Target, a four-helix bundle protein from Bacteroidota: MQNFKELHIWQESMELVKEIYIITSAYPEAEKFGLVQQMRRAAVSIPSNIAEGAGRNSLLEFKRFLTISISSSNELETQLGISEMMDFIEEDVSKELQHKINILRKRVYSFIKAIDHSTNTISKT

Starting binder, a nanobody, numbered sequentially: QVQLQESGGGLVQAGGSLRLSCAVSGITVSIYAMYWYRQAPGKQRELVAIILIENYIGYADSAKGRFTISRDNTKNTVYLQMDNLKPEDTAVYYCNAFKSDVPYWGQGTQVTVSS

Modelled complex:
Amino acid sequence: MQNFKELHIWQESMELVKEIYIITSAYPEAEKFGLVQQMRRAAVSIPSNIAEGAGRNSLLEFKRFLTISISSSNELETQLGISEMMDFIEEDVSKELQHKINILRKRVYSFIKAIDHSTNTISKT
Amino acid sequence: QVQLQESGGGLVQAGGSLRLSCAVSGITVSIYAMYWYRQAPGKQRELVAIILIENYIGYADSAKGRFTISRDNTKNTVYLQMDNLKPEDTAVYYCNAFKSDVPYWGQGTQVTVSS
Repeated sequence: MQNFKELHIWQESMELVKEIYIITSAYPEAEKFGLVQQMRRAAVSIPSNIAEGAGRNSLLEFKRFLTISISSSNELETQLGISEMMDFIEEDVSKELQHKINILRKRVYSFIKAIDHSTNTISKT
Repeated sequence: QVQLQESGGGLVQAGGSLRLSCAVSGITVSIYAMYWYRQAPGKQRELVAIILIENYIGYADSAKGRFTISRDNTKNTVYLQMDNLKPEDTAVYYCNAFKSDVPYWGQGTQVTVSS
């Protein structure tokens, strides 16, 4: 059983959640049950699915949960773009967070590619 | 230039242990996925163990509980500790790295387990 807390992708996604909670705390009260709630849900989903996948005894299941984390990161990036369009956050804050999301997504995708390689190699003997 | 060199194979009696080594150059083992495969005569090559870039470790069912993959970043070397060996473990064992969508293979090391 892997300790998911040792994974940098989990650690970095947890820091991203903290940053999303901080920036969304300054959003208009009207967004409390709108964009704020949606962004926090999407952000929390990223490390939650990494942890769930790491607890499985199957590389294919790990990949499945990592794919869900990537999907949640895309949702969050879209919501961040909406936040910028509505002037809820500054452009430089939005760009910095989008950069962090992109780095995280690339690291998660590297895990998926490594798992895919292991599957493909079996068939090439 | 990427090069992988396996060593540590040999003949061992059932129930014994071997430690395989894969010396790697041209790739930093701490930042790329590393793999052990094996191929028995007349069989398809099969995954034995994987160690991912952040120390996520996976094993084939046949290896779980008996084999341990690890790496030593100071020596840029990947290991496969094989305990409680069985005749069914007899195979050529290959070290593999995957960098930029390109697989790199060693020449393999023979492991023979006698009953």

The site has two patches. The binder's CDR2 meets the target's N-terminal stretch (Gln2, His8, Ile9) and its hydrophobic Leu59, Phe62 and Phe111. CDR1, CDR3 and several framework residues meet the target's C-terminal end, from Lys113 to Thr121. All structures and outcomes here are computed predictions, untested by experiment.

## Variant 1

Q: What is the predicted binding consequence of Y35E with E54L?

A: Greatly reduced binding, with no reliable pose. In CDR1, Tyr35 hydrogen-bonds to the backbone of target Ala114; in CDR2, Glu54 bonds to the backbone of target His8 and Ile9. Glutamate lacks the ring and leucine cannot form side-chain hydrogen bonds, so either change could be responsible.

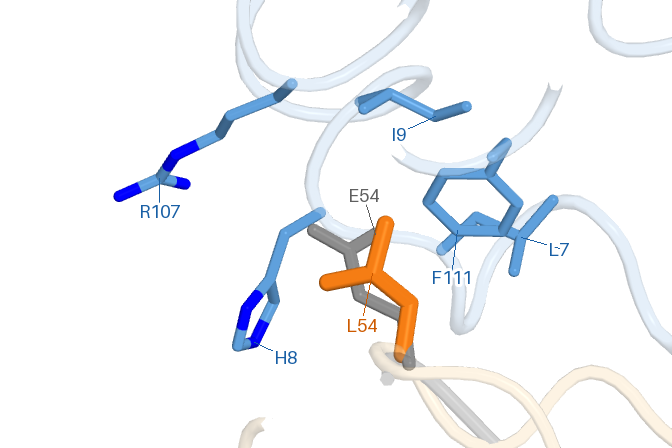
E54L laid onto the earlier design's pose near target His8, Ile9 and Phe111, with the old side chain gray, the new orange and target residues blue. Only one of the repeated predictions is pictured each time, with dashes for its possible hydrogen bonds; the text follows the consensus of the predictions, so the two can differ.

## Variant 2

Q: Which is predicted to bind more tightly, E54W or the working design?

A: The working design; the variant finds no dependable placement. Tryptophan's bulky ring probably cannot reproduce Glu54's hydrogen bonds to the target backbone.

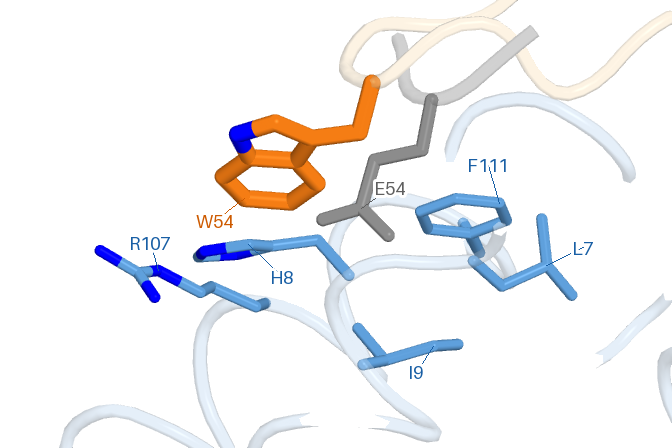
E54W beside target His8, Ile9 and Phe111.

## Variant 3

Q: If we swap in Y56F and I57H, does the predicted hold change?

A: Yes, it improves, and both CDR2 changes carry forward. Phe56 keeps Tyr56's contacts with target Gln2, Ala54 and Phe62, exchanging Leu59 for Leu7. His57 keeps isoleucine's backbone bond to target Gln2 and adds side-chain contact and hydrogen bonding. Either the less polar ring or the added bond may help.

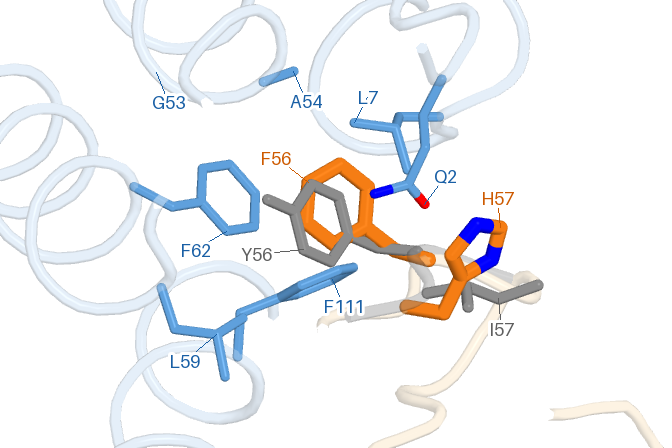
Y56F and I57H among target Gln2, Leu7, Ala54 and Phe62.

## Variant 4

Q: Is L52I with E54Y predicted to retain less affinity than the working design?

A: Yes, far less, and its placement is uncertain. In CDR2, Leu52 rests against target Phe111, while Glu54 now bonds to both the backbone and side chain of target His8. Isoleucine's earlier branching or tyrosine's bulk could spoil that fit.

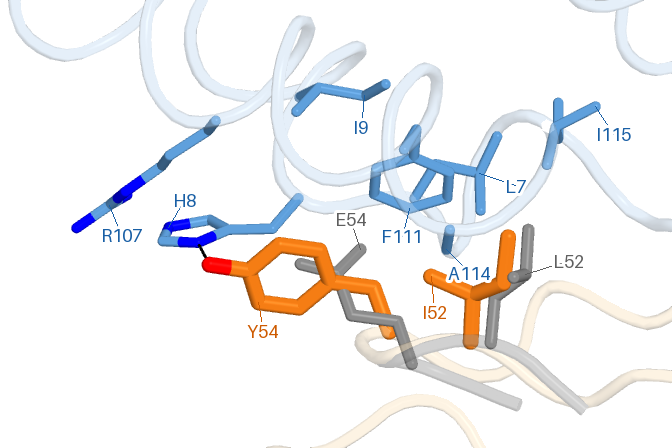
E54Y and L52I near target His8, Phe111 and Ala114.

## Variant 5

Q: What do Y35N and F98N do to predicted binding?

A: They reduce it sharply, leaving no trustworthy pose. Tyr35 lies against target Ala114 and Ser118, and CDR3's Phe98 against target His117. Two small polar side chains probably cover this helix poorly.

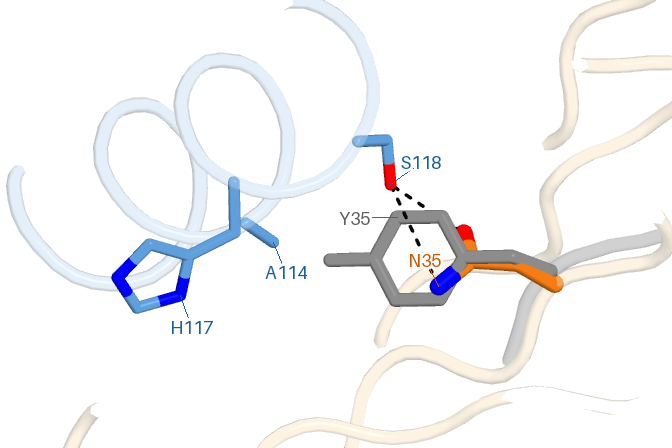
Y35N beside target Ala114, His117 and Ser118.

## Variant 6

Q: Which is expected to bind more tightly, I31T with E54D or the working design?

A: The variant, which becomes the working design. Position 31, in CDR1, has no lasting target contact before or after. The shorter Asp54 preserves glutamate's contacts with target Leu7 and His8. Elsewhere, binder Phe98 reaches target Lys113 and Ala114, and binder Asn96 bonds to target His117, while Tyr37 loses a bond. The binder may sit better, but neither change is isolated.

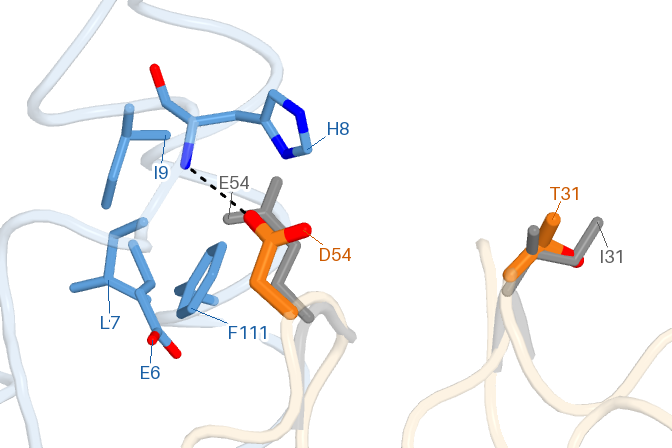
E54D and I31T, with target Leu7, His8 and Ile9.

## Variant 7

Q: With G58F swapped in, does the modelled binder hold on differently?

A: Yes, it holds better, and the change is kept. CDR2's Gly58 only grazes target Leu59, whereas phenylalanine spreads across target Asn57, Ser58, Leu59 and Phe62. Binder Leu52 also gains target Phe62, and binder Phe56 gains target Phe4. The ring appears to cover hydrophobic surface that glycine leaves bare.

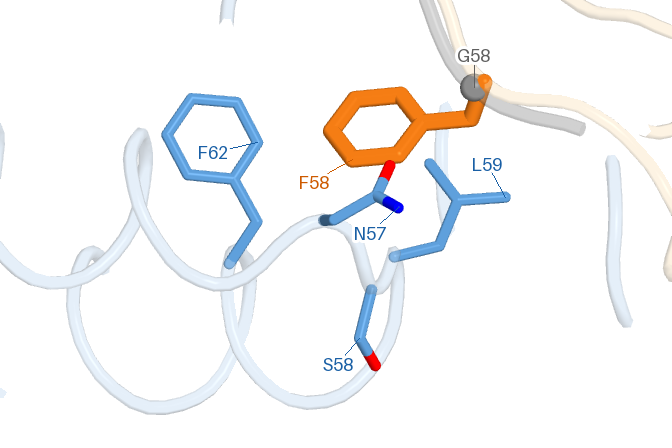
G58F beside target Asn57, Ser58, Leu59 and Phe62.

## Variant 8

Q: Does D54A with F58T retain less predicted affinity?

A: Yes, much less, with no credible pose. Alanine cannot make Asp54's hydrogen bonds to target His8, and threonine is probably too small to replace Phe58 over target Leu59 and Phe62. Their separate costs are unknown.

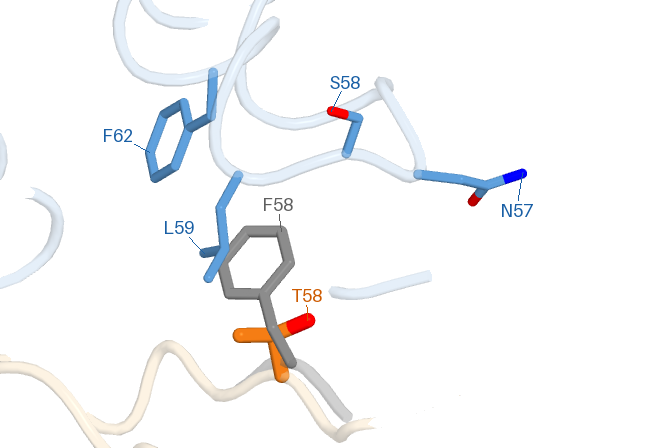
F58T beside target Asn57, Ser58, Leu59 and Phe62.

## Variant 9

Q: How do I53M and H57N affect predicted binding?

A: They leave it about unaltered and are not kept. In CDR2, Met53 retains isoleucine's contact with target Phe111 and adds Ser110. Binder Asn57 keeps only the backbone bond to target Gln2. Either histidine's extra contacts matter little or methionine offsets their loss.

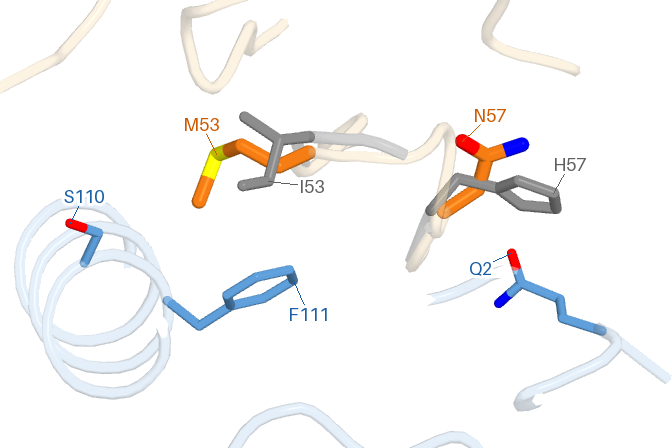
I53M and H57N with target Gln2, Ser110 and Phe111.

## Variant 10

Q: Which has the tighter predicted binding, F56Y with F58V or the working design?

A: The working design, by far. Tyr56 gains a backbone bond to target Ala54 and contact with Phe111, but loses target Asn3 and Phe4. Of Phe58's partners, valine reaches only target Leu59. The new bond apparently cannot make up for the lost coverage.

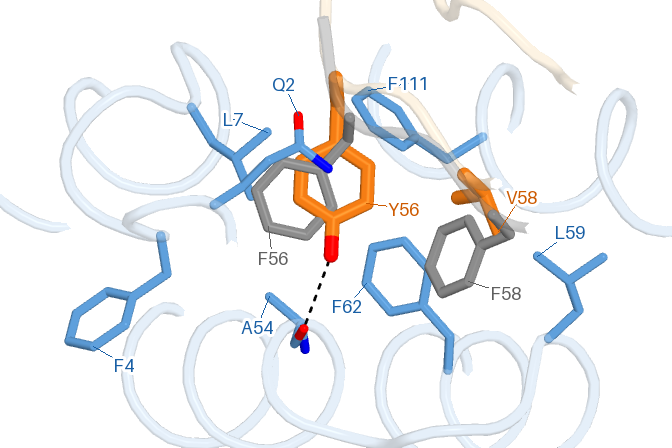
F56Y and F58V among target Phe4, Ala54, Leu59 and Phe62.

## Variant 11

Q: If we introduce I50V and F58Y, does the expected hold change?

A: Not really, so the working design stays. CDR2's Val50 meets target Leu59 just as isoleucine does, and Tyr58 covers the same residues as phenylalanine. Position 58 seems to have room for a hydroxyl on its ring.

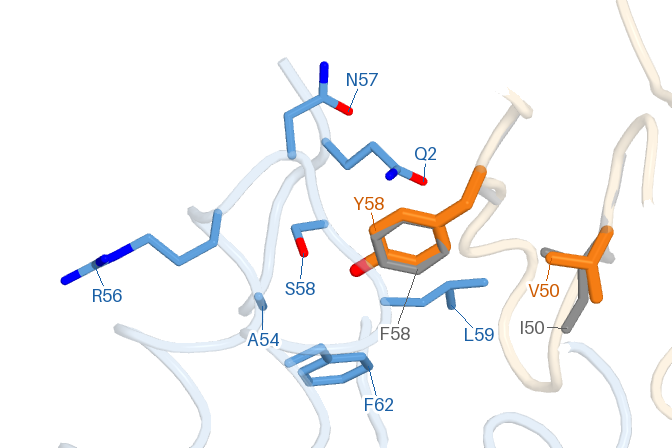
F58Y and I50V near target Asn57, Leu59 and Phe62.

## Variant 12

Q: Is F98M expected to retain less affinity than the working design?

A: No, about the same, and it is not adopted. Methionine gives up Phe98's contacts with target Lys113 and Ala114 but still touches His117. The ring's wider reach seems dispensable.

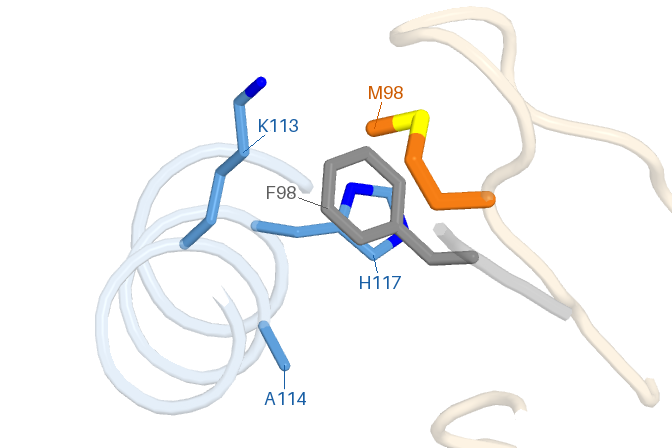
F98M beside target Lys113, Ala114 and His117.

## Variant 13

Q: What binding consequence is predicted for F56Q with F98W?

A: Reduced binding. Gln56 bonds to the backbone of target Ala54 but abandons Phe56's contacts with target Gln2, Asn3, Phe4 and Leu7. Trp98 touches only target His117. Since methionine does likewise without penalty, position 56 is the likelier cause, though tryptophan's bulk may contribute.

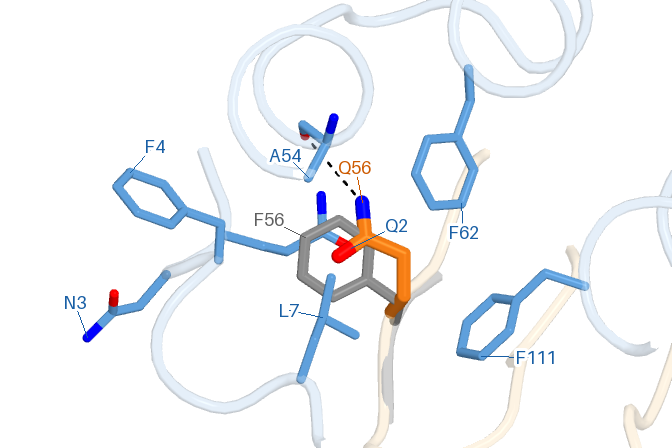
F56Q among target Phe4, Leu7, Ala54 and Phe62.

## Variant 14

Q: Between D54Y with F56S and the working design, which binds more tightly in the model?

A: The working design, by a wide margin; the variant has no convincing pose. Tyrosine replaces the compact acid bonded to target His8, and serine removes the ring lying against target Phe4, Leu7 and Phe62. Both plausibly hurt.

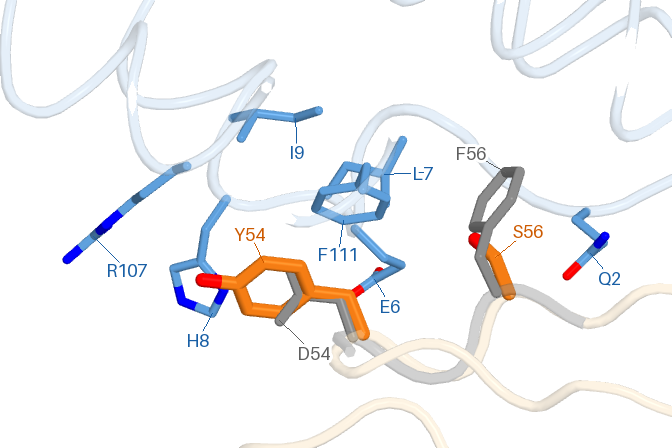
F56S and D54Y laid onto the earlier design's pose near target Leu7, His8 and Phe111.

## Variant 15

Q: Does swapping in F98L and D101G alter the predicted hold?

A: Not really, and neither is kept. Of Phe98's partners, Leu98 retains only target His117. Glycine removes the salt bridge from CDR3's Asp101 to target Lys113. That bridge seems to add little, perhaps because water competes for both charges.

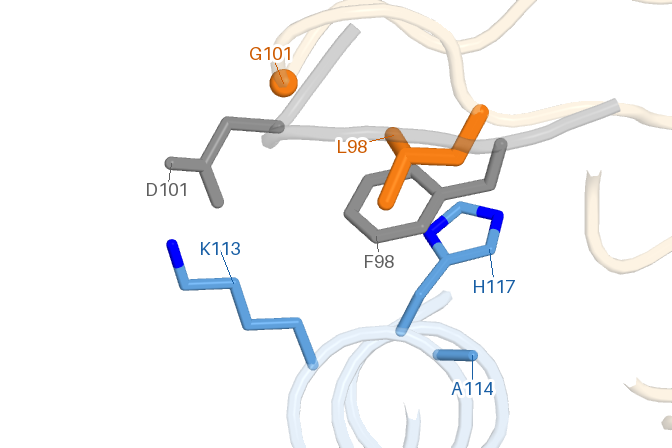
F98L and D101G beside target Lys113, Ala114 and His117.

## Variant 16

Q: Does Y35L with F58Y retain less computed affinity?

A: No, about the same, so the working design stands. Leu35 loses tyrosine's backbone bond to target Ala114 but still meets His117 and Ser118. Tyr58 loses only target Asn57. Hydrophobic bulk at 35 may matter more than the hydrogen bond, consistent with the setbacks involving glutamate and asparagine.

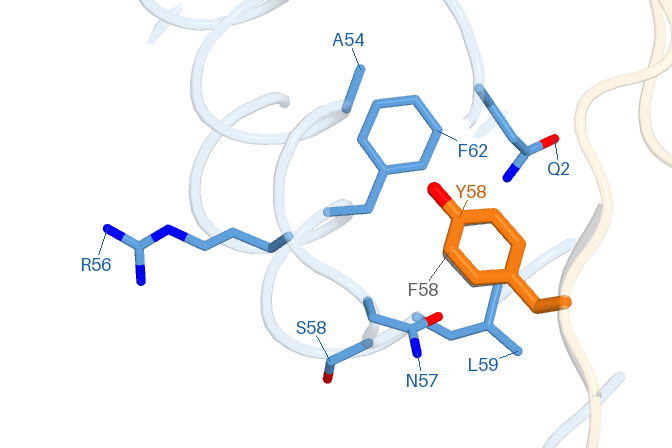
F58Y near target Ser58, Leu59 and Phe62.

## Variant 17

Q: What is the predicted effect of L52I with D54Q on binding?

A: A large reduction. Ile52 stays on target Phe111 but trades Phe62 for Ala114. Gln54 touches target His8 without aspartate's hydrogen bonds, and binder Phe56 slips off target Phe4 and Ala54. CDR2 seems to shift, and either change could be the cause.

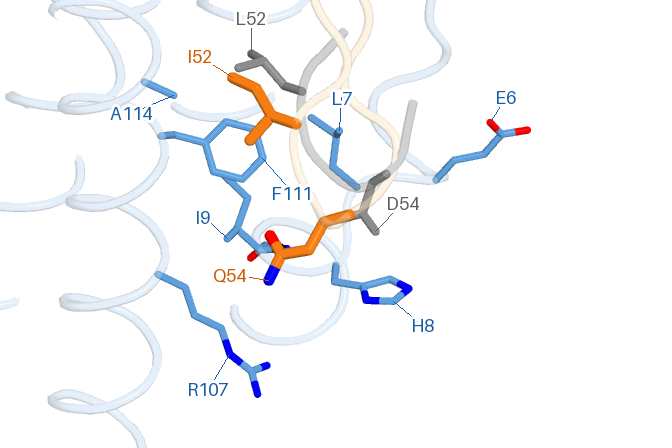
D54Q and L52I near target His8, Phe111 and Ala114.

## What the predictions favor

The best design comes from variant 7 and carries I31T, E54D, Y56F, I57H and G58F. It is predicted to bind far better than the start, with a confidently modelled interface.

Final sequence: QVQLQESGGGLVQAGGSLRLSCAVSGITVSTYAMYWYRQAPGKQRELVAIILIDNFHFYADSAKGRFTISRDNTKNTVYLQMDNLKPEDTAVYYCNAFKSDVPYWGQGTQVTVSS

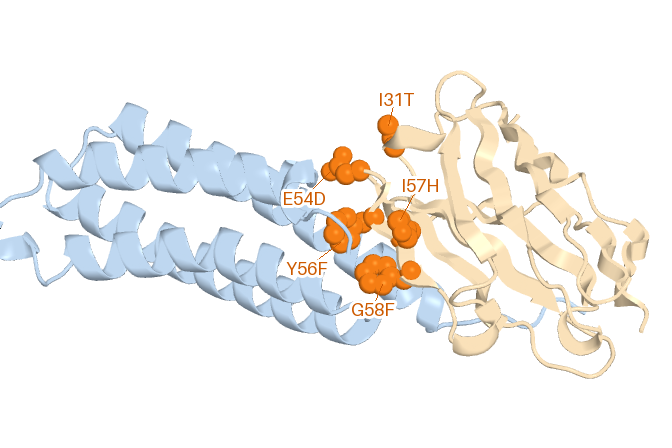
The final complex, with the target pale blue, the binder pale orange and side chains that differ from the start as orange spheres.

The predictions favor an interface built around CDR2. Binder position 54 suits an acid that hydrogen-bonds to target His8. Position 56 suits phenylalanine, against target Phe4, Leu7 and Phe62, and position 58 suits phenylalanine or tyrosine, over target Leu59 and Phe62. Leucine is the safer choice at 52, although isoleucine is never tried alone.

Along the target's C-terminal helix, the predictions favor tyrosine or leucine at binder position 35, and phenylalanine, methionine or leucine at 98. Positions 50, 53, 57 and 101 tolerate the changes tried.

They disfavor losing the acid at 54, putting small or polar side chains in place of the rings at 56 and 58, and placing short polar residues at 35 or 98. Apart from E54W, these warnings rest on paired changes, so each position's share remains uncertain.